# Editing a nanobody against a Streptomyces S1 motif protein

The starting design is a nanobody set against an S1 motif domain-containing protein from Streptomyces. All structures and outcomes here are computed, with each edit judged by comparing modelled interfaces rather than by experiment.

Target: MSEFSWPDRSQVPTPEAINRSWPSTVAALPLGSHVSGRVVARQPFGVFLLIDGVSNALGLAEITAMPHHMELPAMGAVAGEVIWHADRNRQVKIRLDEWALPNSSRLGTTGCATTAPDPSGNNGE

Starting nanobody: QVQLQESGGGLVQAGGSLRLSCAASGRTSGLVLMGWFRQAPGKEREFVAAVNFTRGKTYNADSVKGRFTISRDNAKNTVSLQMNSLKPEDTAVYYCAALFRGVRPDATDFYWGQGTQVTVSS

Modelled complex:
């Protein structure tokens, strides 16, 4: 199995469903919301998530929000905070709980929400 | 903004070698990740290799481990991909990719190059 891949099409909403539901997704997941979900694919730039309770959302936890000393999470259950709505790619940007320091936010003060490429290689360009 | 300039693609016999290079211009700071993806006809673009500039770690897809080596070049914001023991299945358009830390929350910080063709004949 490849360590890095795009999300399996059978495991994530179709692009059409994501696009159609985007206003509802944004309304259901305001910035600062705490969510749970699971990692369904890993890439060097971050991990793709399904978000519990929001079936047509695609989440992305990018390494720009990850502390320098940490590794990408494994596949499976995660939780985090919604930090951005990436309109171009219709992605909900998440900062994982393990990436937030218990007593400090100094490491996470820069480089918030960014756009990641989709499986076709188009980064909303 | 950022432009990614690729070079080094071409035609090579199976078992041969090529070296790809990519340089990012337009920004001199904030680079987090730089590397290569590839796309064969009818397939999705797939990860090949990357350097995480923040952590200094390199990554390789399983299909190229032991054959391809990514490294930072002497020039700033430049990476090279040394491709050895090439196989026909390595035939693809190779795209440089770069992720920069955003200055603004709504800015696009992920960039693709235009691609360079690598063709491996048997």
């Amino acid at each position: 199995m490849s360590e890095f891949s795009w999300p399996d099409r059978s495991q994530v909403p179709t692009p059409e469903a994501i696009n159609r539901s985007w206003p509802s997704t944004v309304a259901a997941l305001p910035l600062g919301s705490h969510v749970s979900g699971r990692v369904v694919a890993r890439q060097p730039f971050g991990v793709f998530l399904l978000i519990d309770g929001v079936s047509n959302a695609l989440g992305l936890a990018e390494i720009t929000a990850m502390p320098h000393h940490m590794e990408l999470p494994a596949m499976g259950a995660v939780a985090g905070e919604v930090i951005w709505h990436a309109d171009r790619n219709r992605q909900v940007k998440i900062r994982l709980d393990e990436w937030a320091l218990p007593n400090s936010s100094r490491l996470g003060t820069t480089g918030c929400a960014t756009t990641a490429p989709d499986p076709s290689g188009n980064n909303g360009e | 903004q950022v432009q990614l300039q690729e070079s080094g693609g071409g035609l090579v016999q199976a078992g041969g070698s090529l070296r790809l290079s990519c340089a990012a211009s337009g920004r001199t700071s904030g680079l987090v990740l730089m590397g290569w993806f590839r796309q064969a006809p009818g397939k999705e673009r797939e990860f090949v290799a990357a350097v995480n500039f923040t952590r200094g770690k390199t990554y390789n897809a399983d299909s190229v481990k032991g054959r391809f080596t990514i490294s930072r070049d002497n020039a700033k914001n430049t990476v090279s991909l040394q491709m050895n023991s090439l196989k026909p299945e390595d035939t693809a358009v190779y795209y440089c990719a770069a992720l920069f830390r955003g200055v603004r929350p709504d800015a696009t910080d992920f960039y693709w190059g235009q691609g360079t063709q690598v063709t491996v004949s048997s």

Numbering runs sequentially along each chain, not by an antibody scheme. The binder's framework and CDR1 cover target Phe4, Trp6, Pro44, Phe45 and Ile63. CDR2 reaches target His68, while CDR3 meets target Thr64, Trp84, Arg88 and the C-terminal tail. Each round edits the parent sequence, the best design so far.

## Round 1: F100Y and R101F

In the binder's CDR3, Phe100 grazes target Thr64, and Arg101 hydrogen-bonds to that residue's backbone. What do F100Y and R101F do together?

Prediction: Binding is essentially unchanged, and the parent stays. Tyr100 still grazes target Thr64 and Phe101 packs against it, so the hydrogen bond seems replaceable.

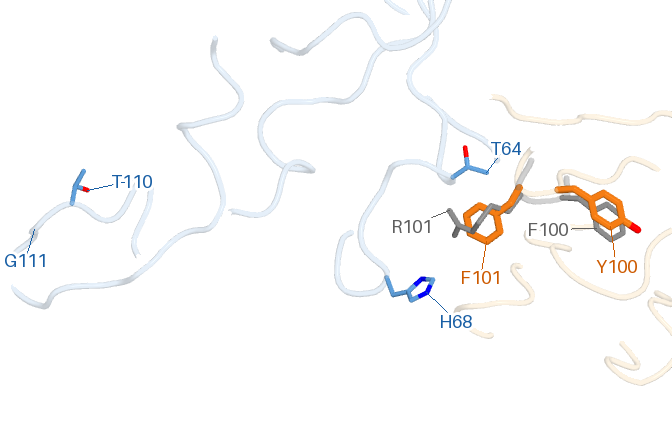
F100Y and R101F near target Thr64 and His68, with old side chains gray, new ones orange and target residues blue. These views use one predicted model apiece and draw its polar contacts as dashes; the description keeps to bonds found in a majority of the models.

## Round 2: G56N and T108A

Binder Gly56 in CDR2 has no stable contact, while Thr108 in CDR3 packs against and hydrogen-bonds to target Arg88. How does G56N with T108A fare?

Prediction: The pair is favored by the calculation and carried forward. The binder repositions, and neither new residue holds a stable contact. The contacts don't explain the gain, and neither edit can be credited alone.

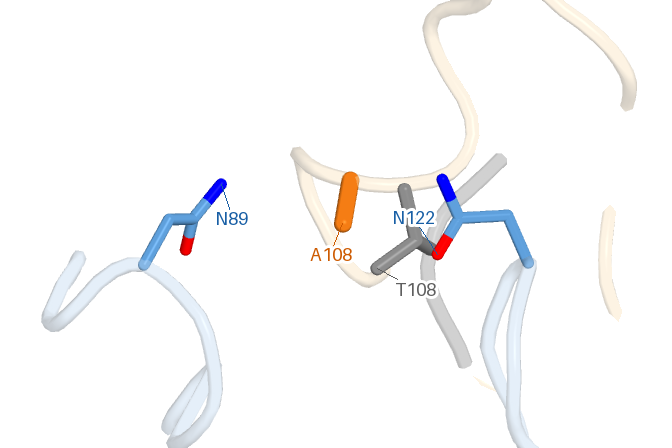
T108A with target Asn89 and Asn122, the old binder overlaid on the new pose.

## Round 3: Y59F and A108V

Binder Tyr59 rests on target Phe4, and Ala108 has no lasting partner. What follows from Y59F and A108V?

Prediction: The variant is expected to bind more weakly and is dropped. Phe59 keeps the packing and Val108 finds no partner. Either the missing hydroxyl or the added bulk could be responsible.

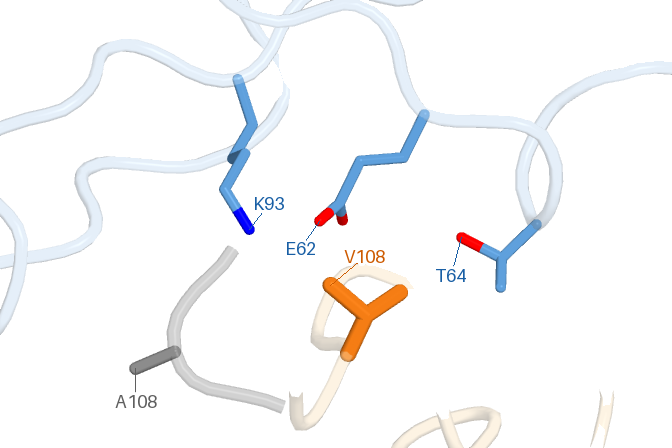
A108V with target Glu62, Thr64 and Lys93, the old binder overlaid on the new pose.

## Round 4: R104Y

Arg104 in the binder's CDR3 lies against target Trp84. What happens with R104Y?

Prediction: The calculation has no clear preference, so Arg104 stays. In a shifted pose, Tyr104 packs on target Thr110 and Gly111, while binder Asp106 reaches target Thr64 and Ala65. One set of contacts apparently substitutes for another.

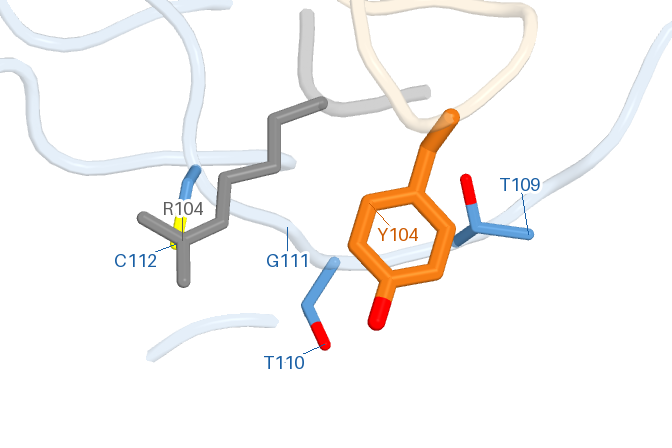
R104Y with target Thr109 through Cys112, the old binder overlaid on the new pose.

## Round 5: L33I

Leu33 in the binder's CDR1 packs against target Pro44 and Phe45. Does L33I, which moves the side chain's branch point, matter?

Prediction: The edit is disfavored and discarded. Ile33 keeps target Pro44 but trades Phe45 for Ile63. Since the two side chains are equal in size, shape probably matters here.

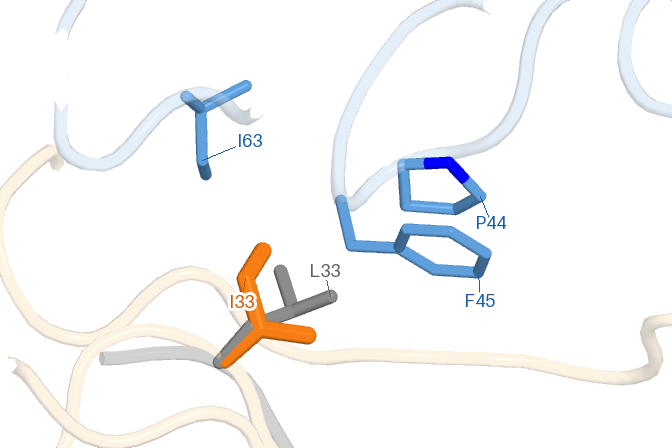
L33I beside target Pro44, Phe45 and Ile63.

## Round 6: R55I

Arg55 in the binder's CDR2 hydrogen-bonds to the backbone of target His68 and Met70. What is the effect of R55I?

Prediction: Modelled binding is much weaker, and Arg55 is retained. The pose moves and Ile55 merely packs on target His68. A hydrocarbon side chain cannot donate hydrogen bonds to backbone carbonyls, which likely explains the loss.

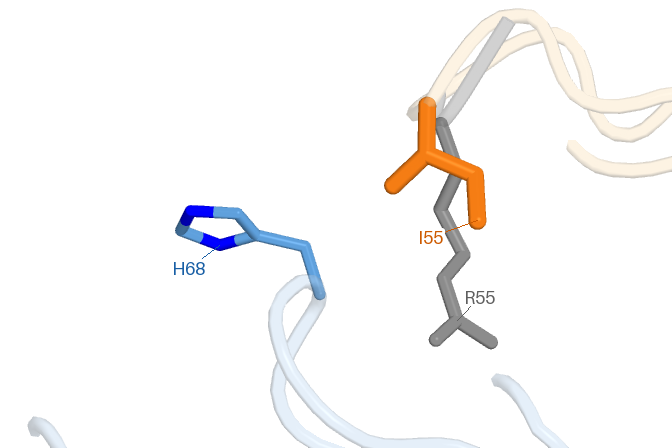
R55I beside target His68, the old binder overlaid on the new pose.

## Round 7: D106G

Binder Asp106 in CDR3 only brushes target Trp84. What comes of removing its side chain with D106G?

Prediction: This design is expected to bind more tightly and becomes the parent sequence. The pose adjusts, and the Gly106 backbone hydrogen-bonds to target Thr64 as binder Arg101 loses its bond there. Binder Arg45 and Pro105 also gain contacts with the target's tail. Glycine's flexibility, or the loss of a charge, may let the loop settle closer.

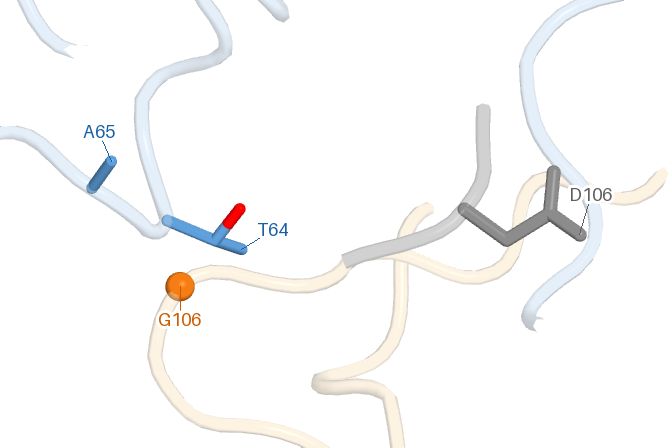
D106G with target Thr64 and Ala65, the old binder overlaid on the new pose.

## Round 8: R55Y

Binder Arg55 now packs on target His68 and hydrogen-bonds to its backbone. How does R55Y, an aromatic ring with a hydroxyl, compare?

Prediction: The calculation strongly disfavors it, leaving the parent in place. Tyr55 keeps the packing but not the hydrogen bond, which suggests that arginine's long, flexible reach to the backbone is what counts.

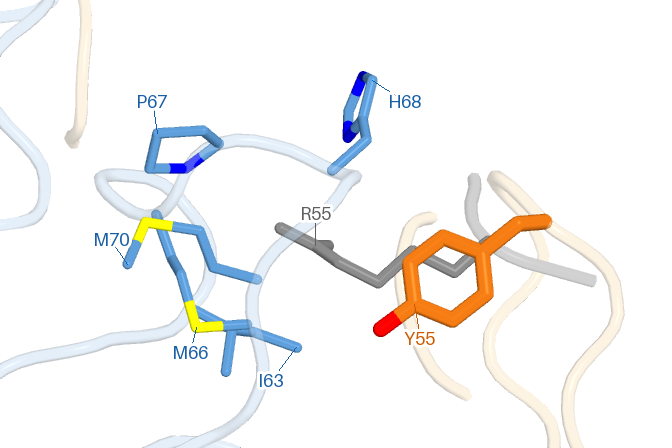
R55Y among target Ile63, Met66, Pro67, His68 and Met70.

## Round 9: L31I and A108S

Binder Leu31 in CDR1 has no regular contact, and Ala108 now packs on target Thr64. What do L31I and A108S bring?

Prediction: Weaker binding is expected, so neither is kept. Ile31 remains unengaged, Ser108 hardly reaches target Thr64, and binder Leu33 slips off target Phe45. Looser packing may be the cause, but the edits cannot be separated.

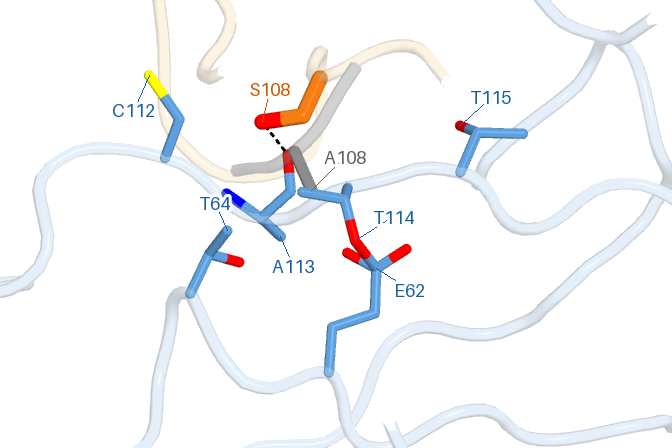
A108S near target Glu62, Thr64 and Cys112 through Thr115.

## Round 10: L33W

Binder Leu33 sits on target Pro44 and Phe45. How does the much larger side chain of L33W fit?

Prediction: The variant is expected to bind far more weakly and is set aside. Like isoleucine, Trp33 touches target Pro44 and Ile63 but misses Phe45. Binder Leu99 loses target Phe45 too, suggesting that the bulky ring disturbs neighboring packing.

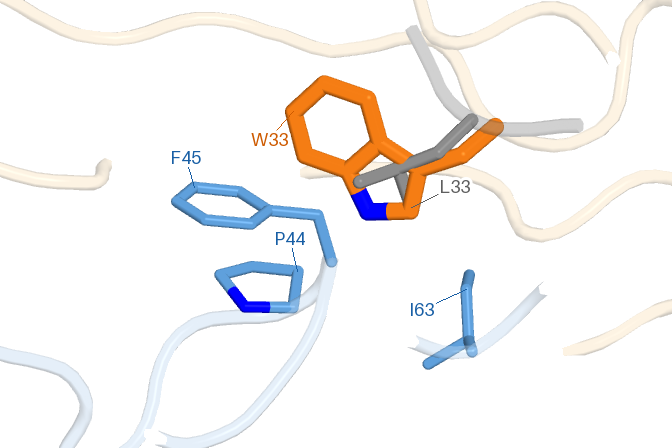
L33W beside target Pro44, Phe45 and Ile63.

## Round 11: A107V

The backbone of binder Ala107 in CDR3 hydrogen-bonds to target Thr64. What does A107V change?

Prediction: Modelled binding tightens, and Val107 joins the parent sequence. In a new pose it packs on target strand residues Ile83 and Trp84, while the backbone of binder Ala108 bonds to target Glu62. Covering this hydrophobic patch plausibly outweighs losing the old bond and the tail contacts of binder Arg45 and Pro105.

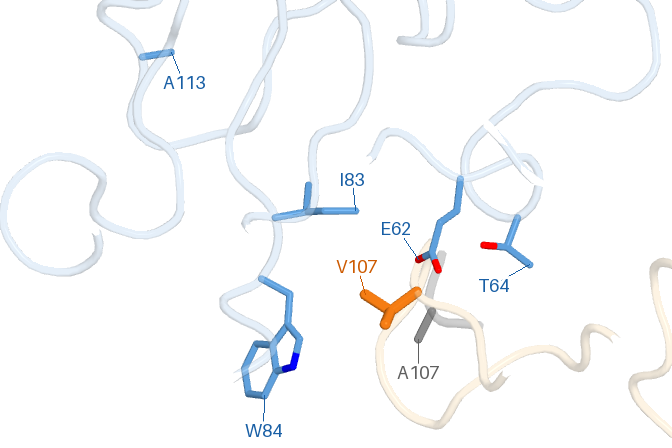
A107V with target Glu62, Thr64, Ile83 and Trp84.

## Round 12: G30S

Gly30 in the binder's CDR1 makes no persistent contact. Does G30S make a difference?

Prediction: The two designs come out about even, and Gly30 stays. Ser30 is also unengaged. A salt bridge appears between binder Arg55 and target Glu71, without evident benefit.

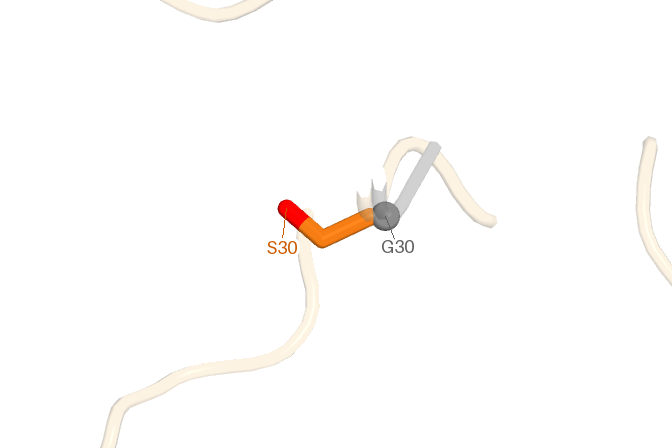
G30S, with no target residue near enough to draw.

## Round 13: F100Y

Binder Phe100 lightly touches target Thr64. What does F100Y do by itself?

Prediction: Expected binding holds steady, and the parent is kept. Tyr100 is just as peripheral, so its hydroxyl seems to add little. Binder Arg55 stops packing on target His68 but keeps its hydrogen bond.

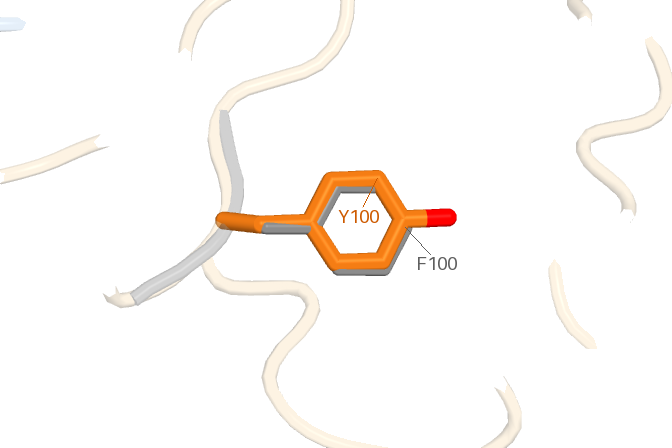
F100Y, with no target residue within drawing range.

## Round 14: L99V

Leu99 in the binder's CDR3 packs against target Phe45 and Ile63. How does the shorter side chain of L99V perform?

Prediction: It is neither favored nor disfavored, so Leu99 remains. The pose shifts, Val99 only skims target Phe45 and Thr64, and binder Asp62 nears the like-charged target Glu3. Binder Leu33 picks up target Ile63, perhaps compensating.

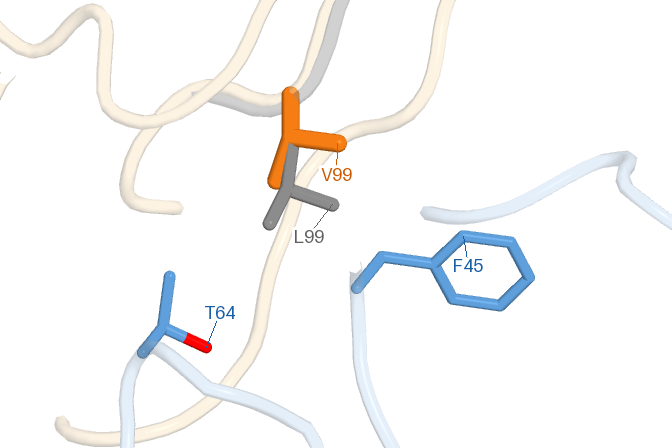
L99V with target Phe45 and Thr64, the old binder overlaid on the new pose.

## Round 15: F53L and T54V

In the binder's CDR2, Phe53 has no stable partner and Thr54 brushes target His68. What results from F53L with T54V?

Prediction: Little changes in computed binding, and the pair is not adopted. Leu53 stays unengaged, while Val54 packs on target His68. Binder Leu33 loses target Phe45, possibly offsetting gains such as a salt bridge from binder Arg55 to target Glu71.

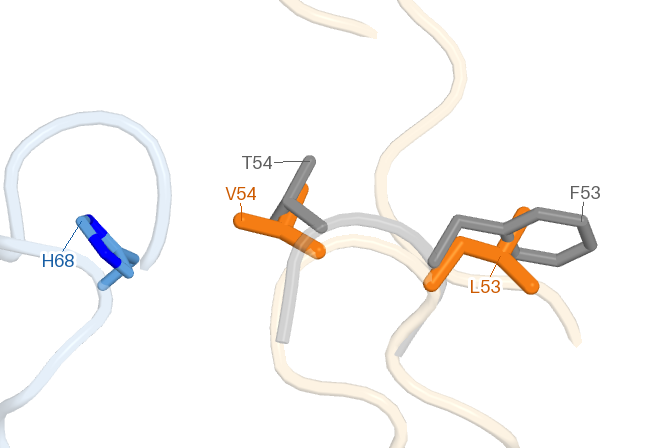
F53L and T54V with target His68.

## Round 16: V107L

Binder Val107 covers target Ile83 and Trp84. What does the longer side chain of V107L do?

Prediction: The calculation rates the two alike, and Val107 stays. Leu107 covers the same patch, reaches target Lys93 and bonds through its backbone to target Thr64, while binder Ala108 loses its bond to target Glu62. Either branched hydrophobic residue seems to suit this spot.

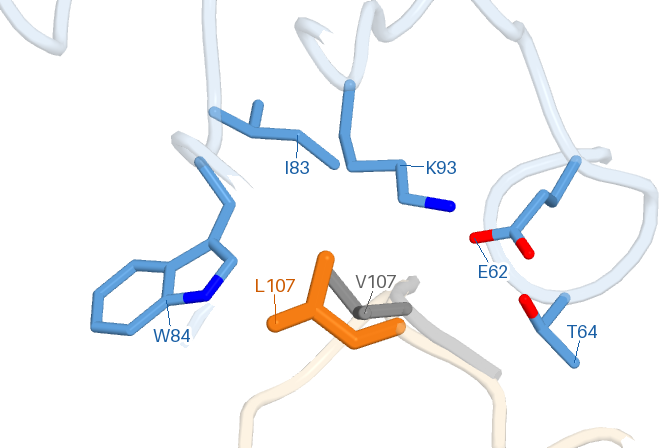
V107L with target Glu62, Thr64, Ile83, Trp84 and Lys93, the old binder overlaid on the new pose.

## Round 17: R55A and A108D

Binder Arg55 holds target His68, while Ala108 packs on target Thr64 and bonds through its backbone to target Glu62. How does R55A with A108D fare?

Prediction: Much weaker binding is expected, and both edits are dropped. Ala55 scarcely touches target His68. Asp108 forms a salt bridge with target Arg88, but in the shifted pose binder Gly106 loses target Thr64 and binder Val107 loses target Trp84. Removing Arg55 probably contributes, though aspartate's share is unknown.

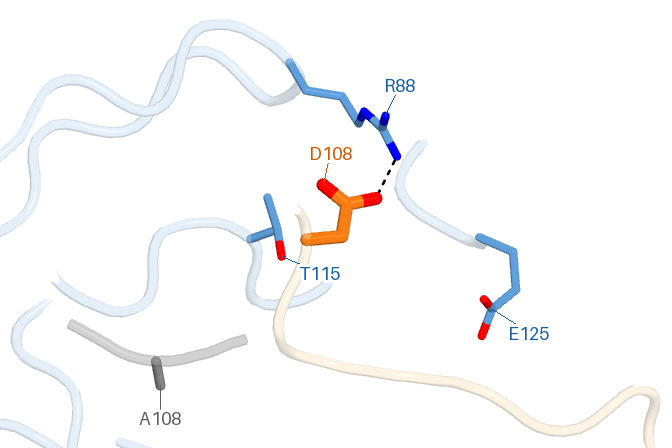
A108D with target Arg88, Thr115 and Glu125, the old binder overlaid on the new pose.

## What this target wants from a binder

The best design carries G56N, D106G, A107V and T108A. The calculation favors it by a wide margin over the start and models its interface confidently.

Final nanobody: QVQLQESGGGLVQAGGSLRLSCAASGRTSGLVLMGWFRQAPGKEREFVAAVNFTRNKTYNADSVKGRFTISRDNAKNTVSLQMNSLKPEDTAVYYCAALFRGVRPGVADFYWGQGTQVTVSS

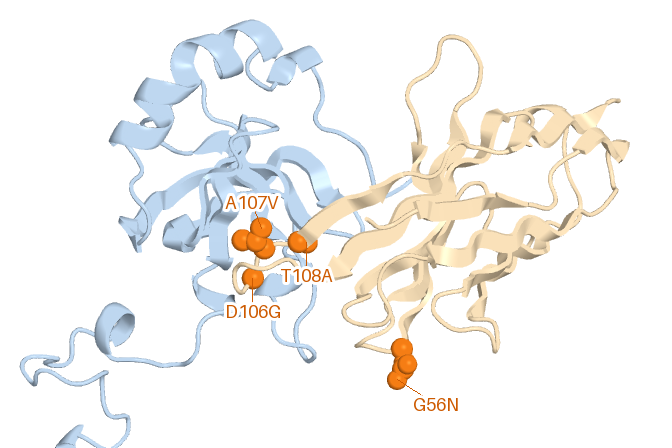
The final complex, with the target pale blue, the binder pale orange and side chains that differ from the start as orange spheres.

The predictions favor leucine at binder position 33, fitted against target Pro44 and Phe45, and arginine at 55, bonding to the backbone of target His68. In CDR3 they favor glycine at 106 beside target Thr64, and valine or leucine at 107 over target Ile83 and Trp84. Alanine at 108 accompanies the best designs, though it is never tested alone.

The binder's aromatic Phe37, Phe47, Tyr59, Phe110 and Trp112 cover target Phe4, Trp6, Pro44 and Phe45, while binder Glu44 pairs with target Arg9. These contacts persist in the final model, but no round isolates their value.

The predictions argue against isoleucine or tryptophan at binder position 33, against giving up Arg55 and, less firmly, against valine, serine or aspartate at 108. The edits tried at 30, 53, 54, 99, 100, 101 and 104 make little computed difference, and an added salt bridge is no assurance of tighter predicted binding.